Scientist: The target is a DUF1508 domain-containing protein from Herbiconiux, or possibly one domain of it: MSETSRVVFSSFRAGGDPMLDSWNRFRQVVAPVSSAGSPERAGSRPGVASTIASGAAERTGIWRILATNNRELCRSAHVYPSFSSARAHVLQLRDRIDELVVTPVIGPRPGSRGWYMTLNGVVVVTCGRWYGAAASSAEAASASLEELARAAISEAARDVTAPGRRAPGRPAPRTATDRPAW

Our starting design is a 93-residue minibinder: SNEEKKEELEELAGELFEEYLELKAKVNAAGSATPEQKTEAKTIFERYEKYMDRWFDISDDDDDNDDDDVPFGEIMDFRFDDIDYFLAQIEKQ

Predicted structure:
């Protein structure tokens, strides 16, 4: 019984994964690094663990919070070099949930709205989609805060292979493996 | 059954995504979208969103299980994000 929302972890091969490319593109639109005093300066520095392309890691990953029907509520604003670092960051955000600040965002299409959350001015969570009204976006942000506090945290990551497929329907399943690192 | 309904929606959304990729390729090759292509993109966006929303709504039933549904839902979300971004770019033209 009782499904709760879940934090799920997805890993990708570094470089060339269309799904990770899509995540990166959305991330840049929702909280632009260059125009909002964003972490682009920090992300362009080699010493900050924000660019996997400059690192030696074979895989990177993200986390998402899924509602009980698997609808995405929110996603990490960072990529992580390991499952343990991603999970540790989720736990840290949960411990400091009262410090998270929600910022509404105007999306790229007319009428679209979204949001991101900051911790000490650093973007740490974003919406996973654009909403057609500011009220819907605000409600989703509030729900995401609530679920970040209570969602079940997965103990394993999924190995998500870019579909790349043109065929209709469901691609062949590539399920998560029980690995401590991606 | 709900499983059969979900599979049908998965196929419909997949077919729309294939149509989208073909449209995207034509627009990228031409460097811009015609008014007809902008209308086509908007129609694909709206239909894909409808199929995706219905798919998640069916998954809201208490009888779901969904170890296998998490990866597909993620794929649908990322595909939708791609269509959304493309539509935003060509609407600026």

What is the site like?

Colleague: It is rich in arginine. The binder's third helix lies across target Met19, Arg64 and Arg75, reaching Arg109, while its second helix meets the target loop from Asn69 to Arg71. The structures and outcomes are all computed, with each effect judged by a model's score and nothing measured in a lab.

Scientist: The first trial changes the binder's Phe56 to Met, Asp67 to Arg and Phe78 to Gln. What happens?

Colleague: Computed binding goes down sharply, and the model cannot place the binder reliably. Phe56 had rested on target Asn70 and Arg71, and Phe78 on target Met19. Losing both rings and adding a positive charge near target Arg158 could each hurt.

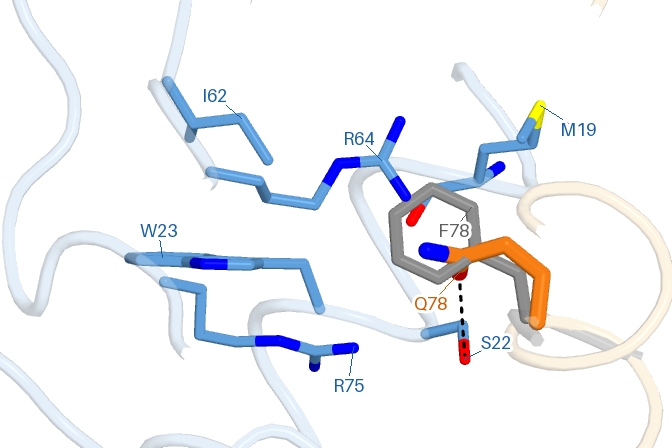
Phe78 to Gln near target Met19, Ser22 and Trp23, with the old side chain gray, the new one orange and target residues blue. These views use one predicted model apiece and draw its polar contacts as dashes; only those that persist from model to model count as bonds in the text.

Scientist: What about Asp66 to Glu, Asp84 to Phe and Ala88 to Leu?

Colleague: That ranks lower than the parent sequence. Phe84 trades a salt bridge to target Arg109 for packing against that residue, Pro108 and Trp130. Leu88 keeps alanine's partners, and Glu66 has no lasting contact. No single swap can be blamed.

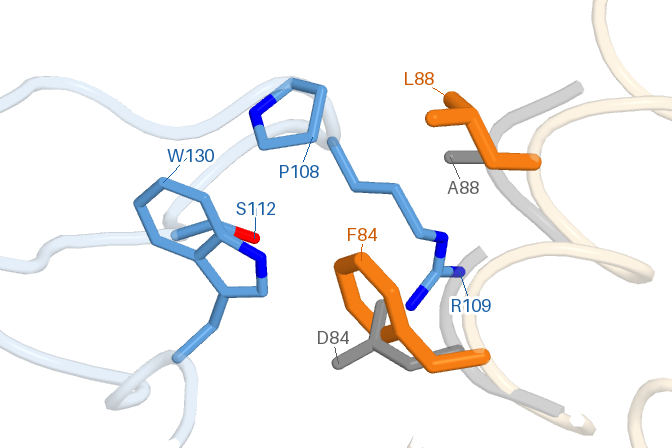
Asp84 to Phe and Ala88 to Leu beside target Pro108, Arg109 and Trp130.

Scientist: And Ser59 to Asn, in the second helix?

Colleague: Computed binding goes up. Serine merely rests against target Asn69, whereas asparagine also hydrogen-bonds to its backbone, probably because the amide reaches farther. Asn59 joins the parent sequence.

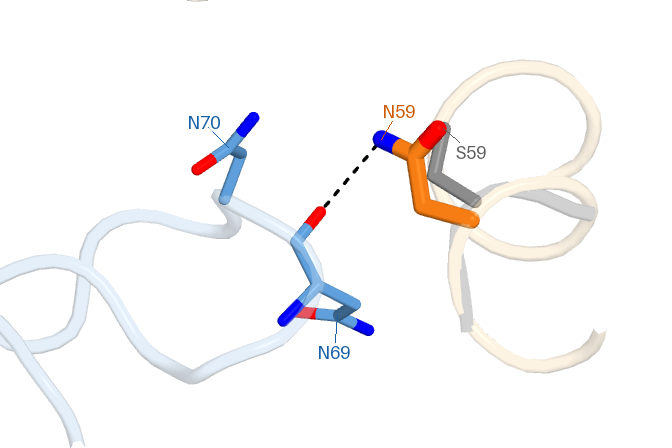
Ser59 to Asn beside target Asn69 and Asn70.

Scientist: How do Asp64 to Gly, Glu74 to Asp and Asp77 to Phe fare?

Colleague: They are inferior by the score. Asp74 keeps the salt bridge to target Arg64 but loses the hydrogen bond to Ser10 and the packing on Val160. Phe77 gives up its own bridge to target Arg64 and lies against Arg71 and Glu72. Loop position 64 of the binder stays free of the target.

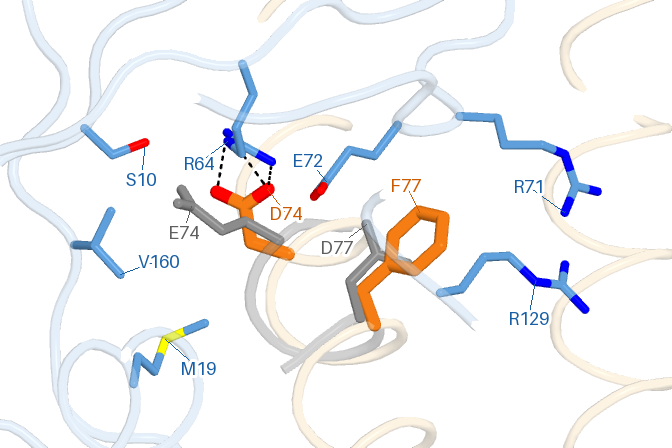
Glu74 to Asp and Asp77 to Phe near target Ser10, Arg64, Arg71 and Glu72.

Scientist: What does Glu74 to Asp do alone?

Colleague: It ranks far lower. The contacts with target Arg64 and Val160 survive, but the bond to Ser10 goes, and binder Phe78 and Asp81 lose packing. The charge is unchanged, so the shorter side chain probably fits this spot poorly.

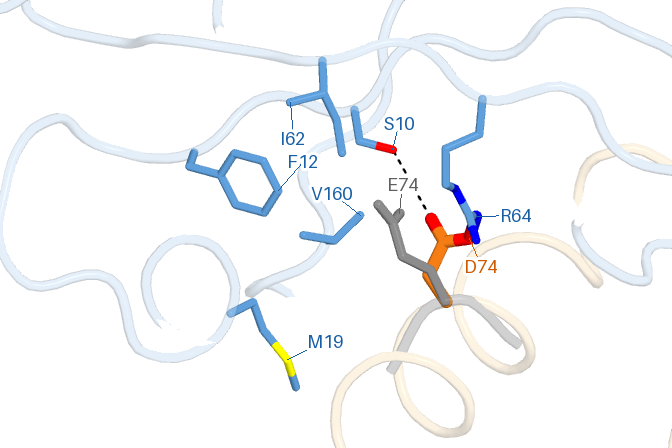
Glu74 to Asp among target Ser10, Arg64 and Val160.

Scientist: Suppose we change Asp53 to Tyr.

Colleague: The design is much less likely to bind, by the model. Asp53 holds target Arg71 through a salt bridge and a backbone hydrogen bond. Tyrosine bonds to target Arg129 instead, and binder Asn59 and Asp60 lose their hydrogen bonds to target Asn69. The acid seems to secure this whole stretch.

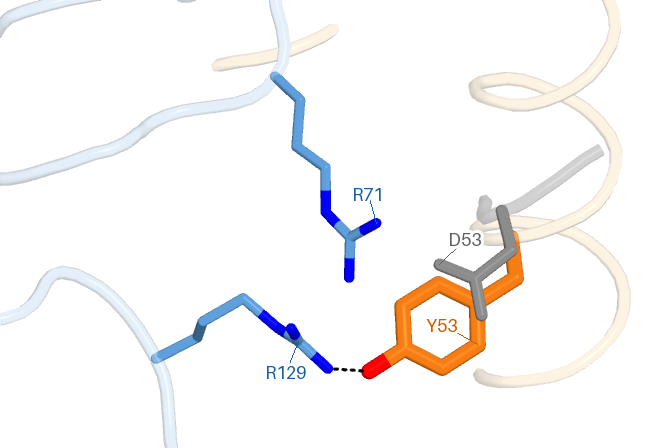
Asp53 to Tyr near target Arg71 and Arg129.

Scientist: What comes of Phe56 to His, Asp69 to Ala and Ala88 to Ile?

Colleague: Computed binding goes down steeply, with no dependable arrangement left to inspect. Histidine puts a smaller, more polar ring where phenylalanine met target Asn70 and Arg71. That may matter, though so may the lost acid or the added bulk by target Pro108.

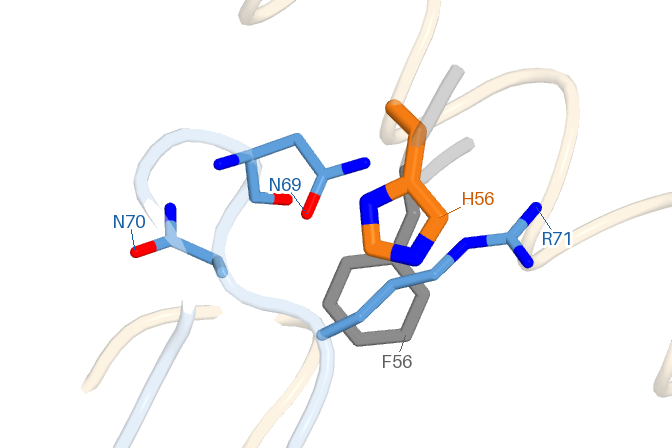
Phe56 to His by target Asn69, Asn70 and Arg71.

Scientist: And Glu10 to Asn, in the first helix?

Colleague: It ranks about the same, so Glu10 stays. The salt bridge to target Arg170 disappears and the binder shifts, giving its Phe78 new partners. That bridge looks dispensable.

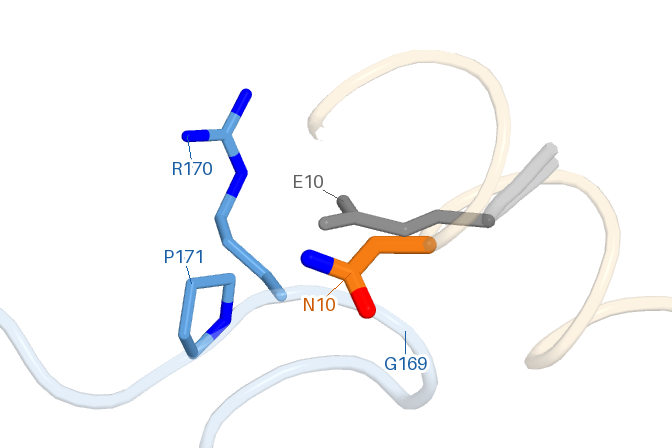
Glu10 to Asn near target Gly169, Arg170 and Pro171.

Scientist: How about Glu18 to Trp?

Colleague: That is predicted to destabilize the complex greatly. Glu18 only grazes target Arg165, and tryptophan finds no lasting partner. The binder moves, losing the Glu10 bridge and Asn59's hold on target Asn69. Bulk may be responsible, though the local contacts don't explain it.

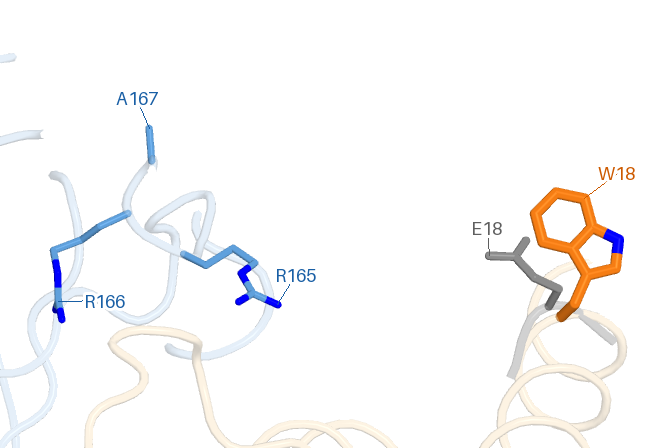
Glu18 to Trp near target Arg165, Arg166 and Ala167.

Scientist: What does Asp84 to Glu give?

Colleague: It is superior by the score and is carried forward. The longer acid leaves target Arg109 to lie against Trp130, while binder Glu91 takes over the salt bridge. Similar contacts appeared in the lower-ranking trial containing Phe84, so they don't fully explain the gain.

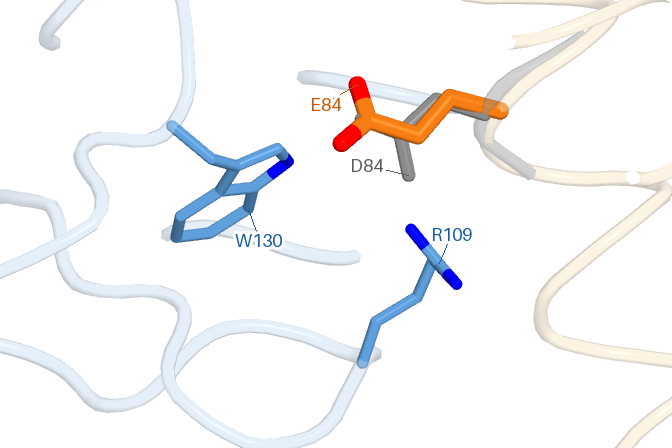
Asp84 to Glu beside target Arg109 and Trp130.

Scientist: Now take Asp69 to Gln, Phe72 to Val and Glu74 to Lys.

Colleague: Computed binding goes down. Gln69 loses a salt bridge to target Arg170, and Val72 loses a light touch on the same loop. Lys74 reaches target Met19 but puts a positive charge beside Arg64. Repulsion is plausible, although the trial doesn't isolate it.

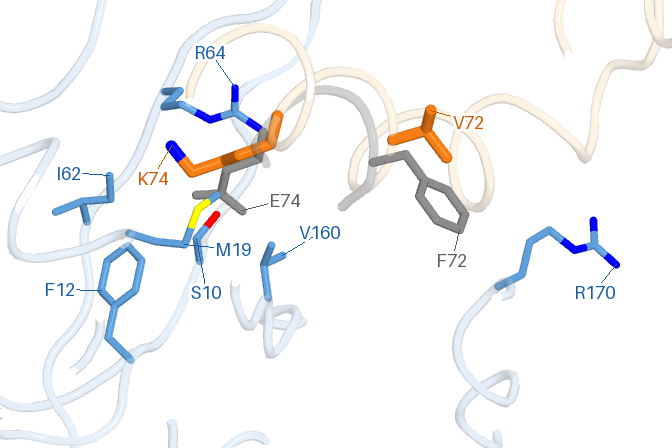
Glu74 to Lys and Phe72 to Val, with target Met19, Arg64 and Arg170.

Scientist: And Gly73 to Ala, Glu74 to Leu and Asp81 to Asn?

Colleague: These are predicted to stabilize the complex, and all three enter the parent sequence. Leu74 gives up glutamate's polar bonds and nestles among target Phe12, Met19, Arg64 and Val160. Asn81 replaces a salt bridge with hydrogen bonds to target Arg75 and the Gly128 backbone. Ala73 makes little contact, but may steady the helix. The credit belongs to the group, though it suggests that filling the space at 74 matters more than keeping an acid there.

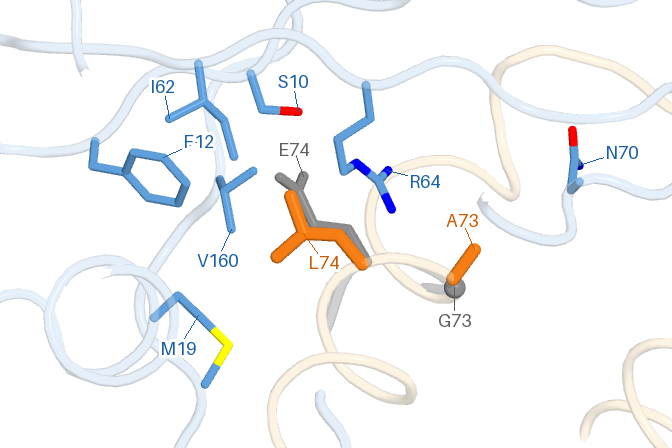
Glu74 to Leu and Gly73 to Ala near target Phe12, Met19, Arg64 and Val160.

Scientist: What about Leu21 to Gln?

Colleague: Computed binding is essentially unchanged, and Leu21 stays. Its packing against target Arg165 is lost, so that contact apparently contributes little.

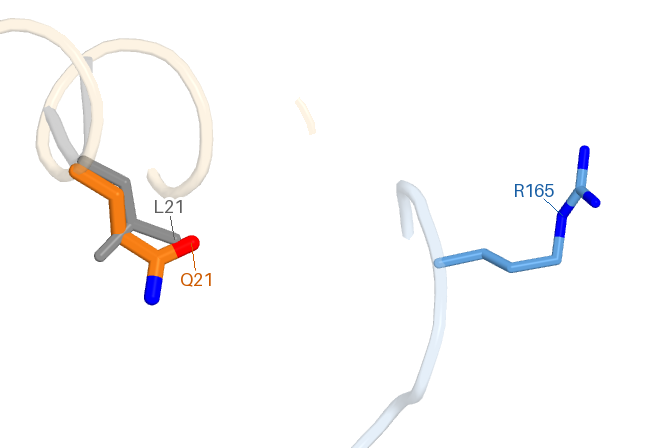
Leu21 to Gln beside target Arg165.

Scientist: And Glu22 to Asp?

Colleague: It ties with the parent sequence and isn't kept. Neither acid has a persistent contact with the target.

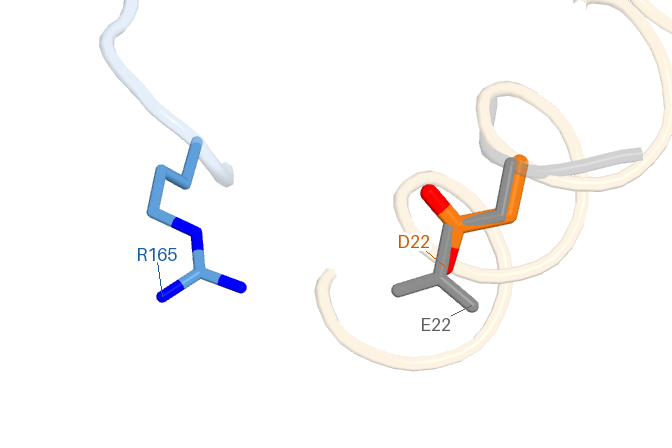
Glu22 to Asp near target Arg165.

Scientist: How does Asp68 to Leu do?

Colleague: It is about as likely to bind, by the model, so Asp68 remains. Leucine drops a salt bridge to target Arg174 and just brushes Arg158. Exposed charge pairs often add little, because water competes for both partners.

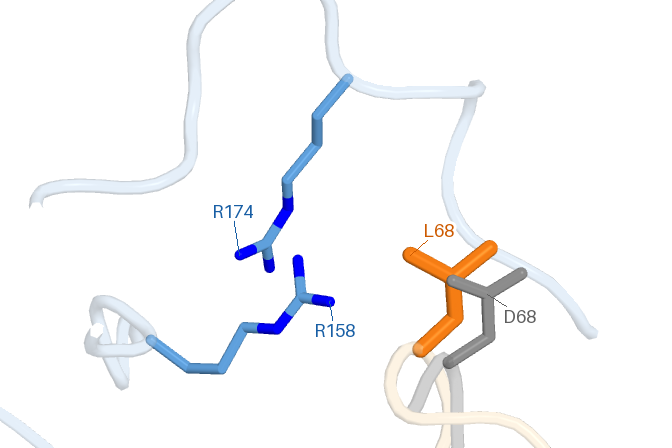
Asp68 to Leu near target Arg158 and Arg174.

Scientist: Next come Glu18 to Thr, Asp67 to Trp and Arg79 to Val.

Colleague: The ranking holds level, and none is retained. Trp67 exchanges salt bridges to target Arg6 and Arg158 for packing along Ser154 and Ala156 to Arg158. Thr18 lets go of target Arg165 and Arg166, and Val79 loses the bond to the target's Gly164 backbone. Gains and losses may cancel.

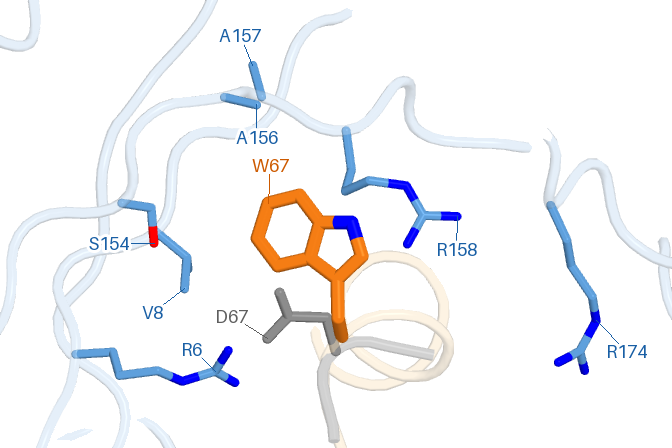
Asp67 to Trp near target Arg6, Ser154, Ala156, Ala157 and Arg158.

Scientist: What of Glu10 to Gln, Leu21 to Glu and Asp64 to Trp?

Colleague: Computed binding hardly moves, so the parent sequence stands. Gln10 loses the bridge to target Arg170, which binder Asp68 picks up. Glu21 leaves target Arg165, and Trp64 finds no partner.

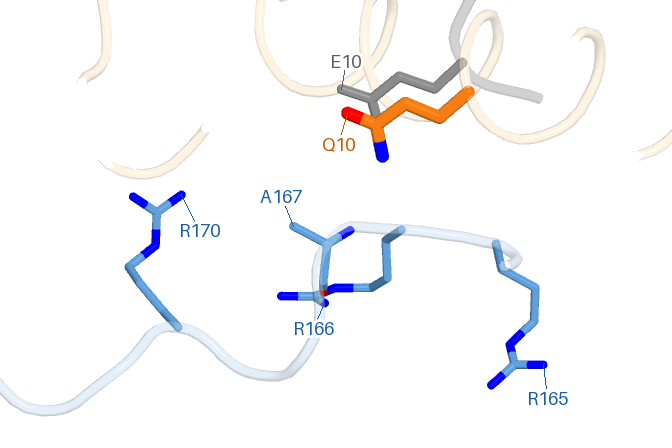
Glu10 to Gln near target Ala167 and Arg170.

Scientist: And Gly14 to Glu, Phe56 to Tyr and Arg79 to Tyr?

Colleague: They are comparable by the score and aren't adopted. Tyr56 preserves the packing on target Asn70 and Arg71, consistent with a preference for a six-membered aromatic ring. Tyr79 rests on target Met19 and Pro163 but loses the Gly164 bond. Glu14 has no lasting contact.

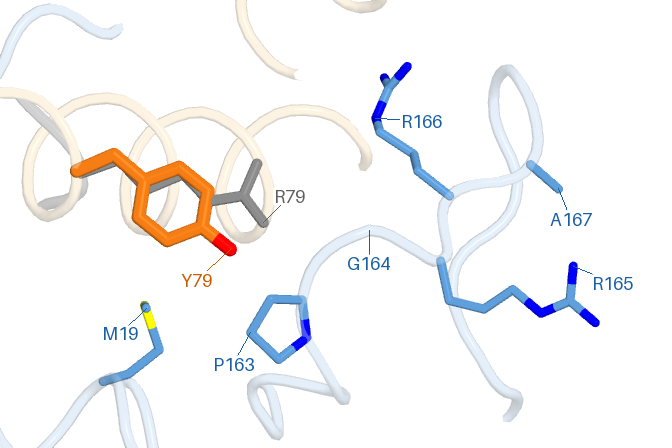
Arg79 to Tyr near target Met19, Pro163 and Gly164.

Scientist: Which design comes out best overall?

Colleague: The one carrying Ser59 to Asn, Gly73 to Ala, Glu74 to Leu, Asp81 to Asn and Asp84 to Glu. It ranks far higher than the start, with a confidently predicted interface: SNEEKKEELEELAGELFEEYLELKAKVNAAGSATPEQKTEAKTIFERYEKYMDRWFDINDDDDDNDDDDVPFALIMDFRFNDIEYFLAQIEKQ

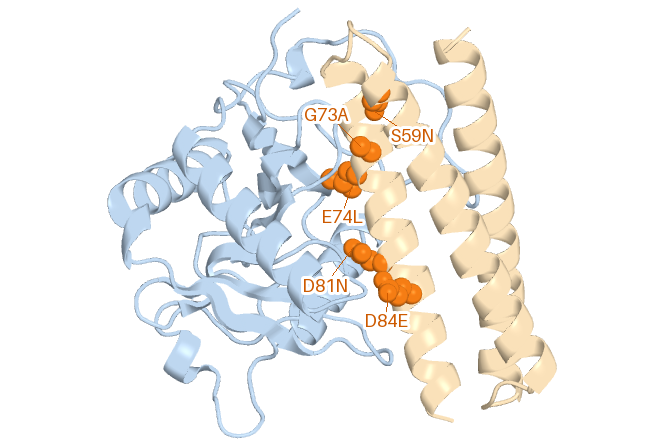
The final complex, with the target pale blue, the binder pale orange and side chains that differ from the start as orange spheres.

Scientist: So what does this target want from a binder?

Colleague: The predictions favor two main regions of contact. On the binder's second helix, they favor an acid at 53 for target Arg71, asparagine at 59 for the target's Asn69 backbone, and probably phenylalanine or tyrosine at 56.

On the third helix, they favor glutamate at 84 beside target Trp130. Evidence from combined swaps also points to leucine at 74 and phenylalanine at 78 around target Met19, alanine at 73, an acid at 77 for target Arg64, and asparagine at 81 for target Arg75 and Gly128.

Binder positions 10, 21, 22 and 68 tolerate the swaps tried, so not every nearby arginine needs an acid. The predictions argue against aspartate at 74, tyrosine at 53 and tryptophan at 18, and more tentatively against positive charges at 67 and 74, where they would face the target's arginines.